# Varying a minibinder against ribosomal protein uS8

The target is the bacterial small ribosomal subunit protein uS8.

Target sequence: MIIDPIGDLLTRVRNAYLSRKIEVKVPYSKIKEDISKILKKNKYISDFEVVDEGNNKKSILLKLNDVRVTKYIPTLTRISKPGQRIYVGARDIKKSRNGHGIYIISTPKGVITGYEARSLNVGGELLCEVY

Starting binder: VPEPVPESRFKRARFVMTVDIRERRDVNFKVRAPDGKRHYIWVRVRGGKVFVLWEDSEESRRIAERNLEVILRIVLQ

All structures and binding outcomes here are computed predictions, with no laboratory measurements behind them.

## Ile63Pro and Gln77Arg

Q: How does the starting binder respond to Ile63Pro and Gln77Arg?

A: The pair is predicted to diminish binding. Ile63, in the binder's helix, grazes target Gln84, while the terminal Gln77 hydrogen bonds to the backbone of target Arg97. The variant cannot be placed reliably on uS8. Proline may disrupt the helix, or the new arginine may repel Arg97.

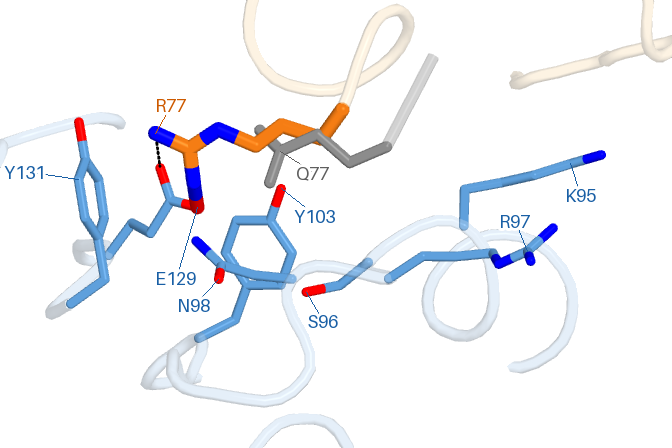
Gln77Arg near target Arg97, Tyr103 and Glu129, with the old side chain gray, the new one orange and target residues blue. The close-ups each come from a single predicted structure, whose polar contacts are dashed; the text counts only contacts that most of the models share.

## Asn28His and Arg73Val

Q: What about Asn28His in the binder's second strand, with Arg73Val in its helix?

A: This is predicted to be harmful. Asn28 only skims the target, whereas Arg73 forms a salt bridge with target Glu129, despite lying near the positive target Arg97. Valine cannot make that bridge, but with no dependable model of the complex, the cause stays open.

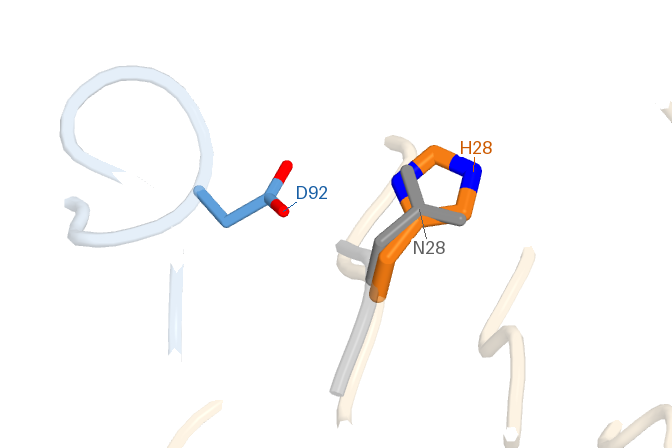
Asn28His beside target Asp92.

## Lys30Met and Val31Lys

Q: What do Lys30Met and Val31Lys do, further along that strand?

A: They are predicted to diminish binding. Binder Lys30 rests against target Tyr87, their backbones hydrogen bonded, and Val31 lies against target Gln84. The variant's placement is uncertain. Methionine can make the same backbone bond, but a long, charged lysine may fit poorly where compact valine sits.

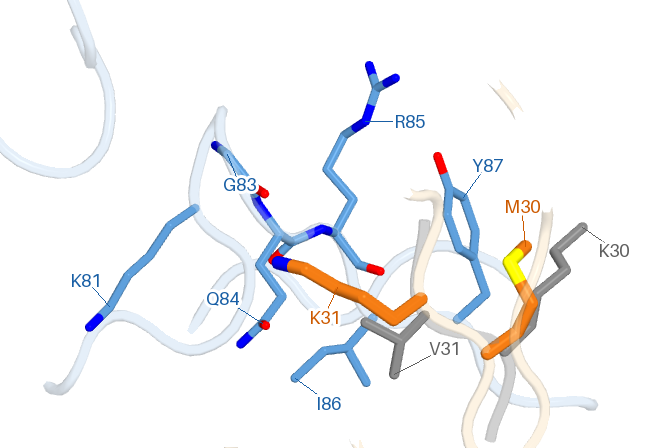
Lys30Met and Val31Lys, overlaid on the starting pose near target Gln84, Ile86 and Tyr87.

## Ile74Tyr

Q: What happens with Ile74Tyr alone, in the binder's helix?

A: It is predicted to boost binding greatly, and this variant becomes the current lead. Isoleucine contacts target Tyr103. Tyrosine keeps that contact, reaches target Lys94 and Leu126, and hydrogen bonds to the target backbone at Asp92 and Lys94. The site seems to suit both parts of tyrosine: a broad ring to cover nonpolar surface and a hydroxyl to meet exposed backbone.

Elsewhere, binder Arg66 settles against target Gln84. The gain comes even though binder Arg73 loses its salt bridge and binder Arg25 nears the like-charged Lys94.

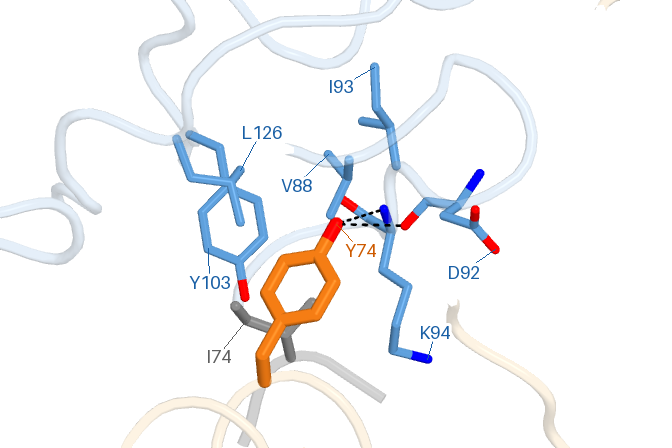
Ile74Tyr among target Asp92, Lys94, Tyr103 and Leu126.

## Asp26Ser and Arg32Met

Q: With Tyr74 in place, how do the strand changes Asp26Ser and Arg32Met fare?

A: They are predicted to be very harmful. Binder Asp26 has only a faint contact with target Asp92, while Arg32 pairs its backbone with target Arg85 and leans on target Tyr87. No convincing complex emerges for the variant, so neither change can be singled out.

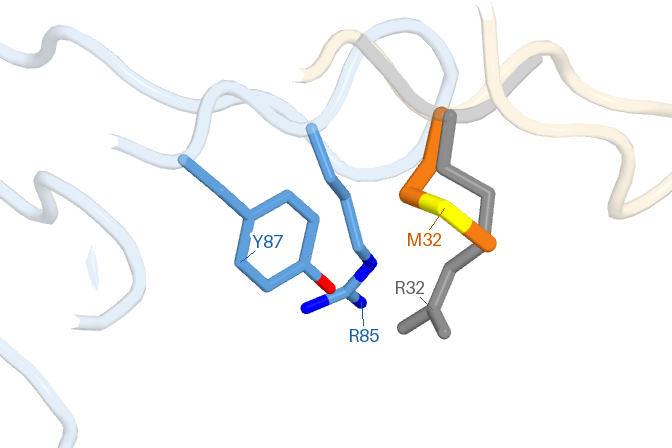
Arg32Met, overlaid on the current lead's pose beside target Arg85 and Tyr87.

## Asn28Gln and Tyr74Val

Q: What follows from combining Asn28Gln with Tyr74Val?

A: Binding is predicted to diminish sharply, and the binder's position becomes unclear. In the current lead, the Asn28 backbone hydrogen bonds to target Asp92, which glutamine could in principle also do. Valine, however, lacks the reach and hydroxyl that let Tyr74 bond to the target backbone, making it a plausible contributor.

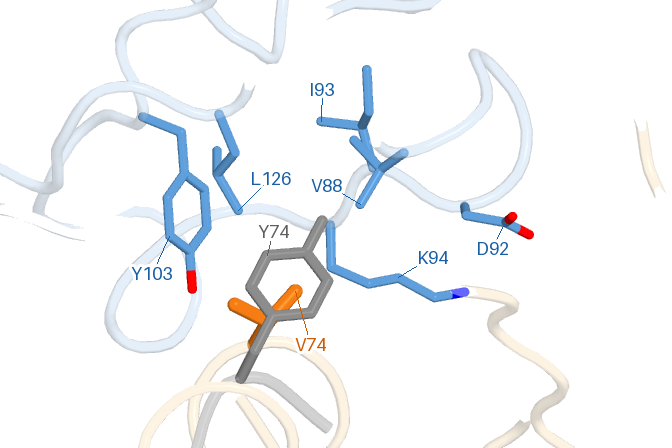
Tyr74Val among target Asp92, Lys94, Tyr103 and Leu126.

## Arg32Trp

Q: How does Arg32Trp do on its own?

A: It is predicted to be harmful. Tryptophan keeps the backbone bond to target Arg85 and the contact with target Tyr87, and now also lies against Arg85. Binder Val31, Arg66 and Arg73 gain interactions with target Ile86, Gln84 and Glu129, respectively, while binder Lys30 stops resting on Tyr87. These mostly added contacts do not explain the decline.

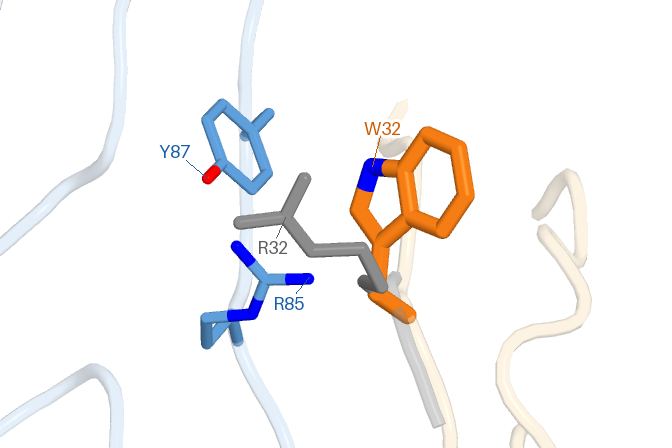
Arg32Trp beside target Arg85 and Tyr87.

## Asn67Leu

Q: What is the effect of Asn67Leu in the binder's helix?

A: This single change is predicted to diminish binding severely. Asn67 hydrogen bonds to target Gln84, and the leucine variant has no trustworthy bound arrangement. Leucine is similar in size but its side chain cannot hydrogen bond, which suggests that Gln84 needs a polar partner here.

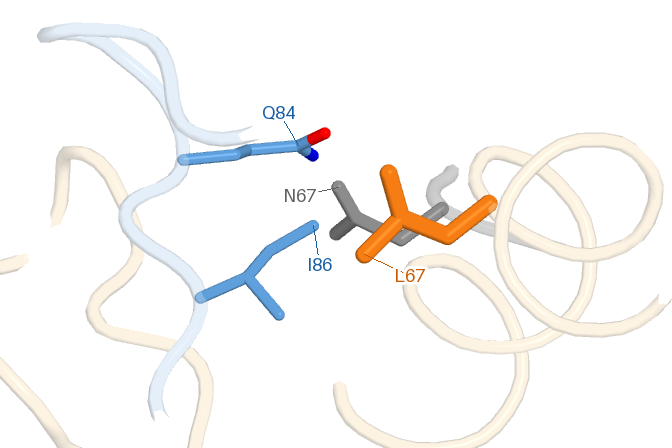
Asn67Leu near target Gln84 and Ile86.

## Trp42Leu and Ile71Leu

Q: What comes of Trp42Leu in the third strand and Ile71Leu in the helix?

A: Together they are predicted to be helpful, and both join the current lead. Binder position 42 makes no lasting target contact before or after. Ile71 makes none either, but Leu71 meets target Ile86. Leucine branches further from the backbone, which may fit this nonpolar neighbor better, though an indirect effect of Trp42Leu remains possible.

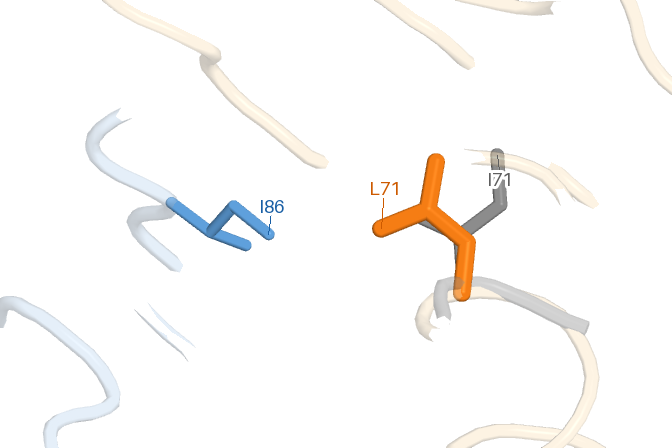
Ile71Leu next to target Ile86.

## Phe29Arg and Arg66Glu

Q: How does the new lead take Phe29Arg and Arg66Glu?

A: The combination is predicted to be highly harmful. Phe29, on the binder's strand, covers target Ile86 and Val88, and the helix's Arg66 lies against target Gln84. The variant cannot be positioned with confidence. Putting a charge on that nonpolar patch is probably costly, although the charge reversal at 66 may also matter.

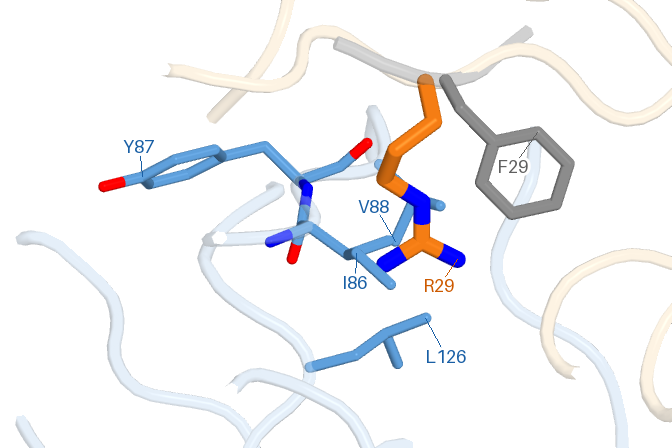
Phe29Arg, overlaid on the current lead's pose near target Ile86 and Val88.

## Asn28Tyr and Arg32Asp

Q: What if the strand carries Asn28Tyr and Arg32Asp?

A: These are predicted to diminish binding greatly. Both original residues bond through their backbones, Asn28 to target Asp92 and Arg32 to target Arg85. The variant yields no reliable complex. Side chains can still influence backbone pairing: aspartate tends to be a poor strand former, and tyrosine may crowd its neighbors.

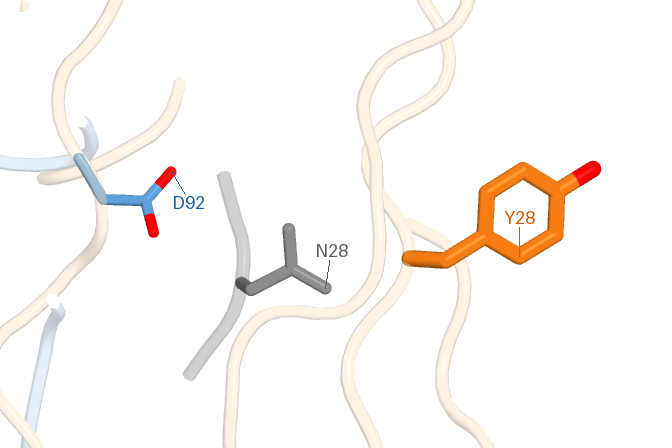
Asn28Tyr, overlaid on the current lead's pose beside target Asp92.

## Val27Arg

Q: Does Val27Arg, in the same strand, make a difference?

A: It is predicted to be harmful. Arginine touches target Asp92, as valine does, but forms no salt bridge with it. Binder Phe29 loses target Ile86, and binder Gln77 trades its hydrogen bond to target Tyr103 for a backbone bond to target Asn98. Those losses may outweigh the relief of separating binder Arg25 from target Lys94.

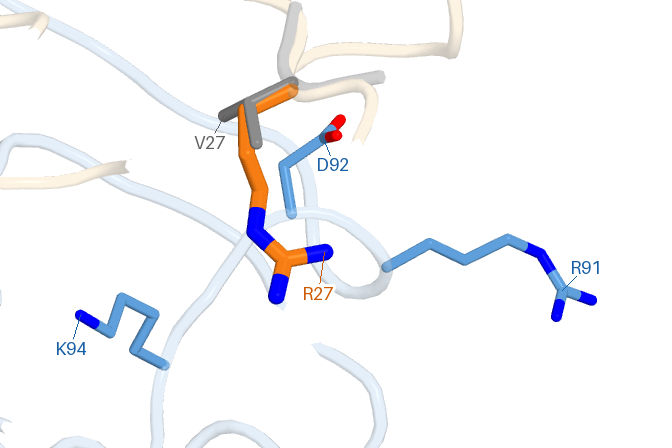
Val27Arg near target Arg91, Asp92 and Lys94.

## Tyr74Val and Val75Ala

Q: How do the neighboring helix changes Tyr74Val and Val75Ala compare with the current lead?

A: They are predicted to diminish binding. Val74 still meets target Tyr103 and Leu126 but gives up the packing against target Lys94 and the hydrogen bonds to the target backbone. Binder position 75 just brushes Lys94 either way. The loss therefore probably comes from position 74, where nonpolar contact seems to do only part of the job.

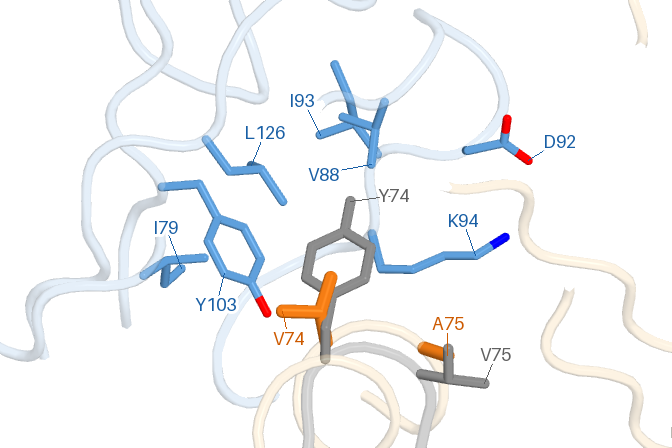
Tyr74Val and Val75Ala near target Asp92, Lys94, Tyr103 and Leu126.

## Val27Tyr and Arg32Trp

Q: What about two aromatic changes on the strand, Val27Tyr and Arg32Trp?

A: This variant is predicted to be very harmful to binding. In the current lead, Val27 sits against target Asp92 and Arg32 pairs with the backbone of target Arg85; the new contacts are too uncertain to read. Arg32Trp alone costs less in an earlier lead, so bulk at 27 may add to the damage.

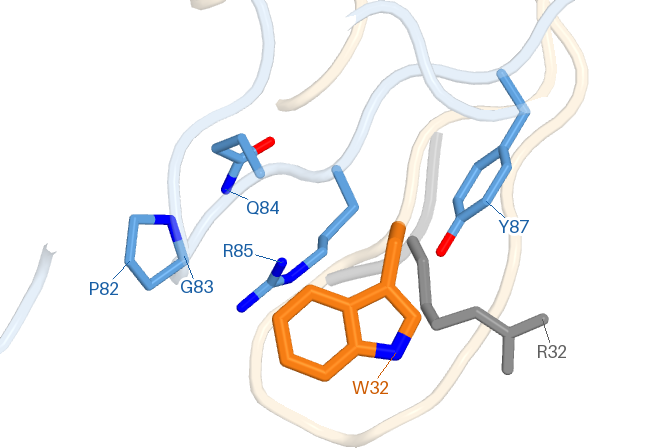
Arg32Trp, overlaid on the current lead's pose near target Gln84, Arg85 and Tyr87.

## Pro4Ala

Q: What does Pro4Ala do in the binder's opening loop?

A: It is predicted to be harmless, with no clear benefit, so the current lead stays. Proline grazes target Arg91, and alanine has no consistent target contact. That light touch appears dispensable.

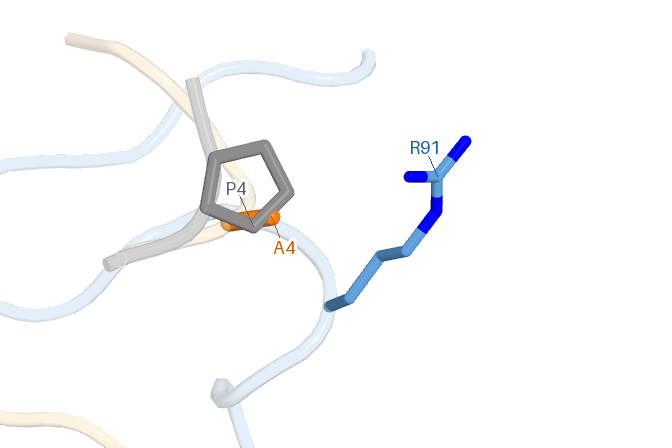
Pro4Ala near target Arg91.

## Val1Ser and Arg73Tyr

Q: Where do Val1Ser and Arg73Tyr leave the binder?

A: Binding is predicted to diminish steeply. Ser1 loses valine's faint contact with target Asn121. Arg73 only skims target Thr77 in the current lead, whereas Tyr73 lies against target Pro108. The binder shifts, and its Gln77 loses hydrogen bonds to target Tyr103 and Glu129. The ring may favor a new contact at the expense of more useful ones.

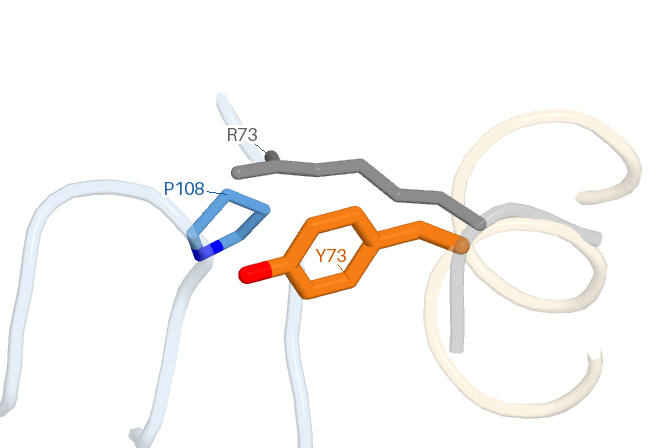
Arg73Tyr beside target Pro108, with the current lead overlaid on the variant's pose.

## Val1Ser and Val70Ile

Q: And if Val1Ser comes with Val70Ile?

A: The pair is predicted to leave binding about the same and is not kept. Binder position 70, in the helix, contacts target Ile79 with either side chain. Ser1 again loses touch with the target, while binder Pro2 gains contact with target Gly123. Since Val1Ser is tolerated here, Arg73Tyr is the likelier cause of the previous variant's decline.

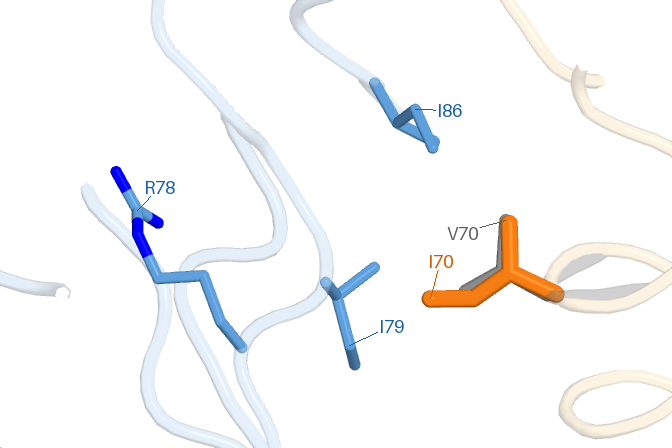
Val70Ile near target Arg78, Ile79 and Ile86.

## Pro34Ala and Arg73Glu

Q: What results from the loop change Pro34Ala together with Arg73Glu?

A: They are predicted to boost binding, and both enter the current lead. Ala34 keeps proline's contact with target Gly83 and adds a backbone hydrogen bond to it, plausibly because alanine has the amide hydrogen that proline lacks. Glu73 replaces a glancing contact with target Thr77 with a salt bridge to target Arg97. Either change, or both, could supply the gain.

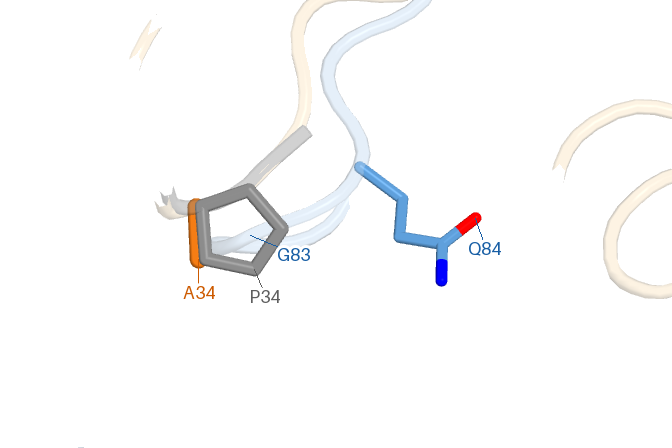
Pro34Ala beside target Gly83 and Gln84.

## What uS8 wants from a binder

The best design overall carries Pro34Ala, Trp42Leu, Ile71Leu, Arg73Glu and Ile74Tyr. Its interface is confidently modelled, and it is predicted to bind far better than the starting binder.

Final sequence: VPEPVPESRFKRARFVMTVDIRERRDVNFKVRAADGKRHYILVRVRGGKVFVLWEDSEESRRIAERNLEVLLEYVLQ

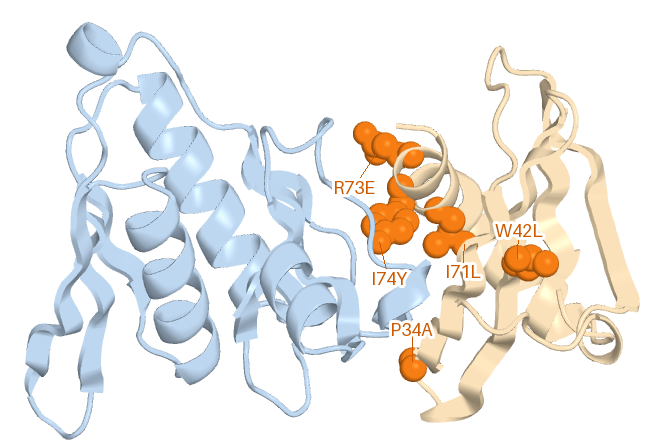
The final complex, with the target pale blue, the binder pale orange and side chains that differ from the start as orange spheres.

The predictions favor a binder strand that pairs with the target's backbone, joining binder Lys30, Arg32 and the following loop's Ala34 to target Tyr87, Arg85 and Gly83. Along it, they prefer compact Val27, nonpolar Phe29 over target Ile86 and Val88, and arginine over tryptophan at 32.

On the binder's helix, the clearest preferences are tyrosine at 74, combining packing with hydrogen bonds to the target backbone, and polar Asn67 facing target Gln84. Position 70 accepts valine or isoleucine. Leu71 against target Ile86 and Glu73 opposite target Arg97 also look favorable, though they, like Ala34, are supported only by paired changes. Beyond the helix, Gln77 supplies hydrogen bonds to target Arg97, Tyr103 and Glu129.

The predictions argue against arginine at binder position 27 and leucine at 67. With less certainty, since the changes come in pairs, they also discourage shrinking Tyr74, charging positions 29 or 31, placing tyrosine at 73 and putting proline in the helix.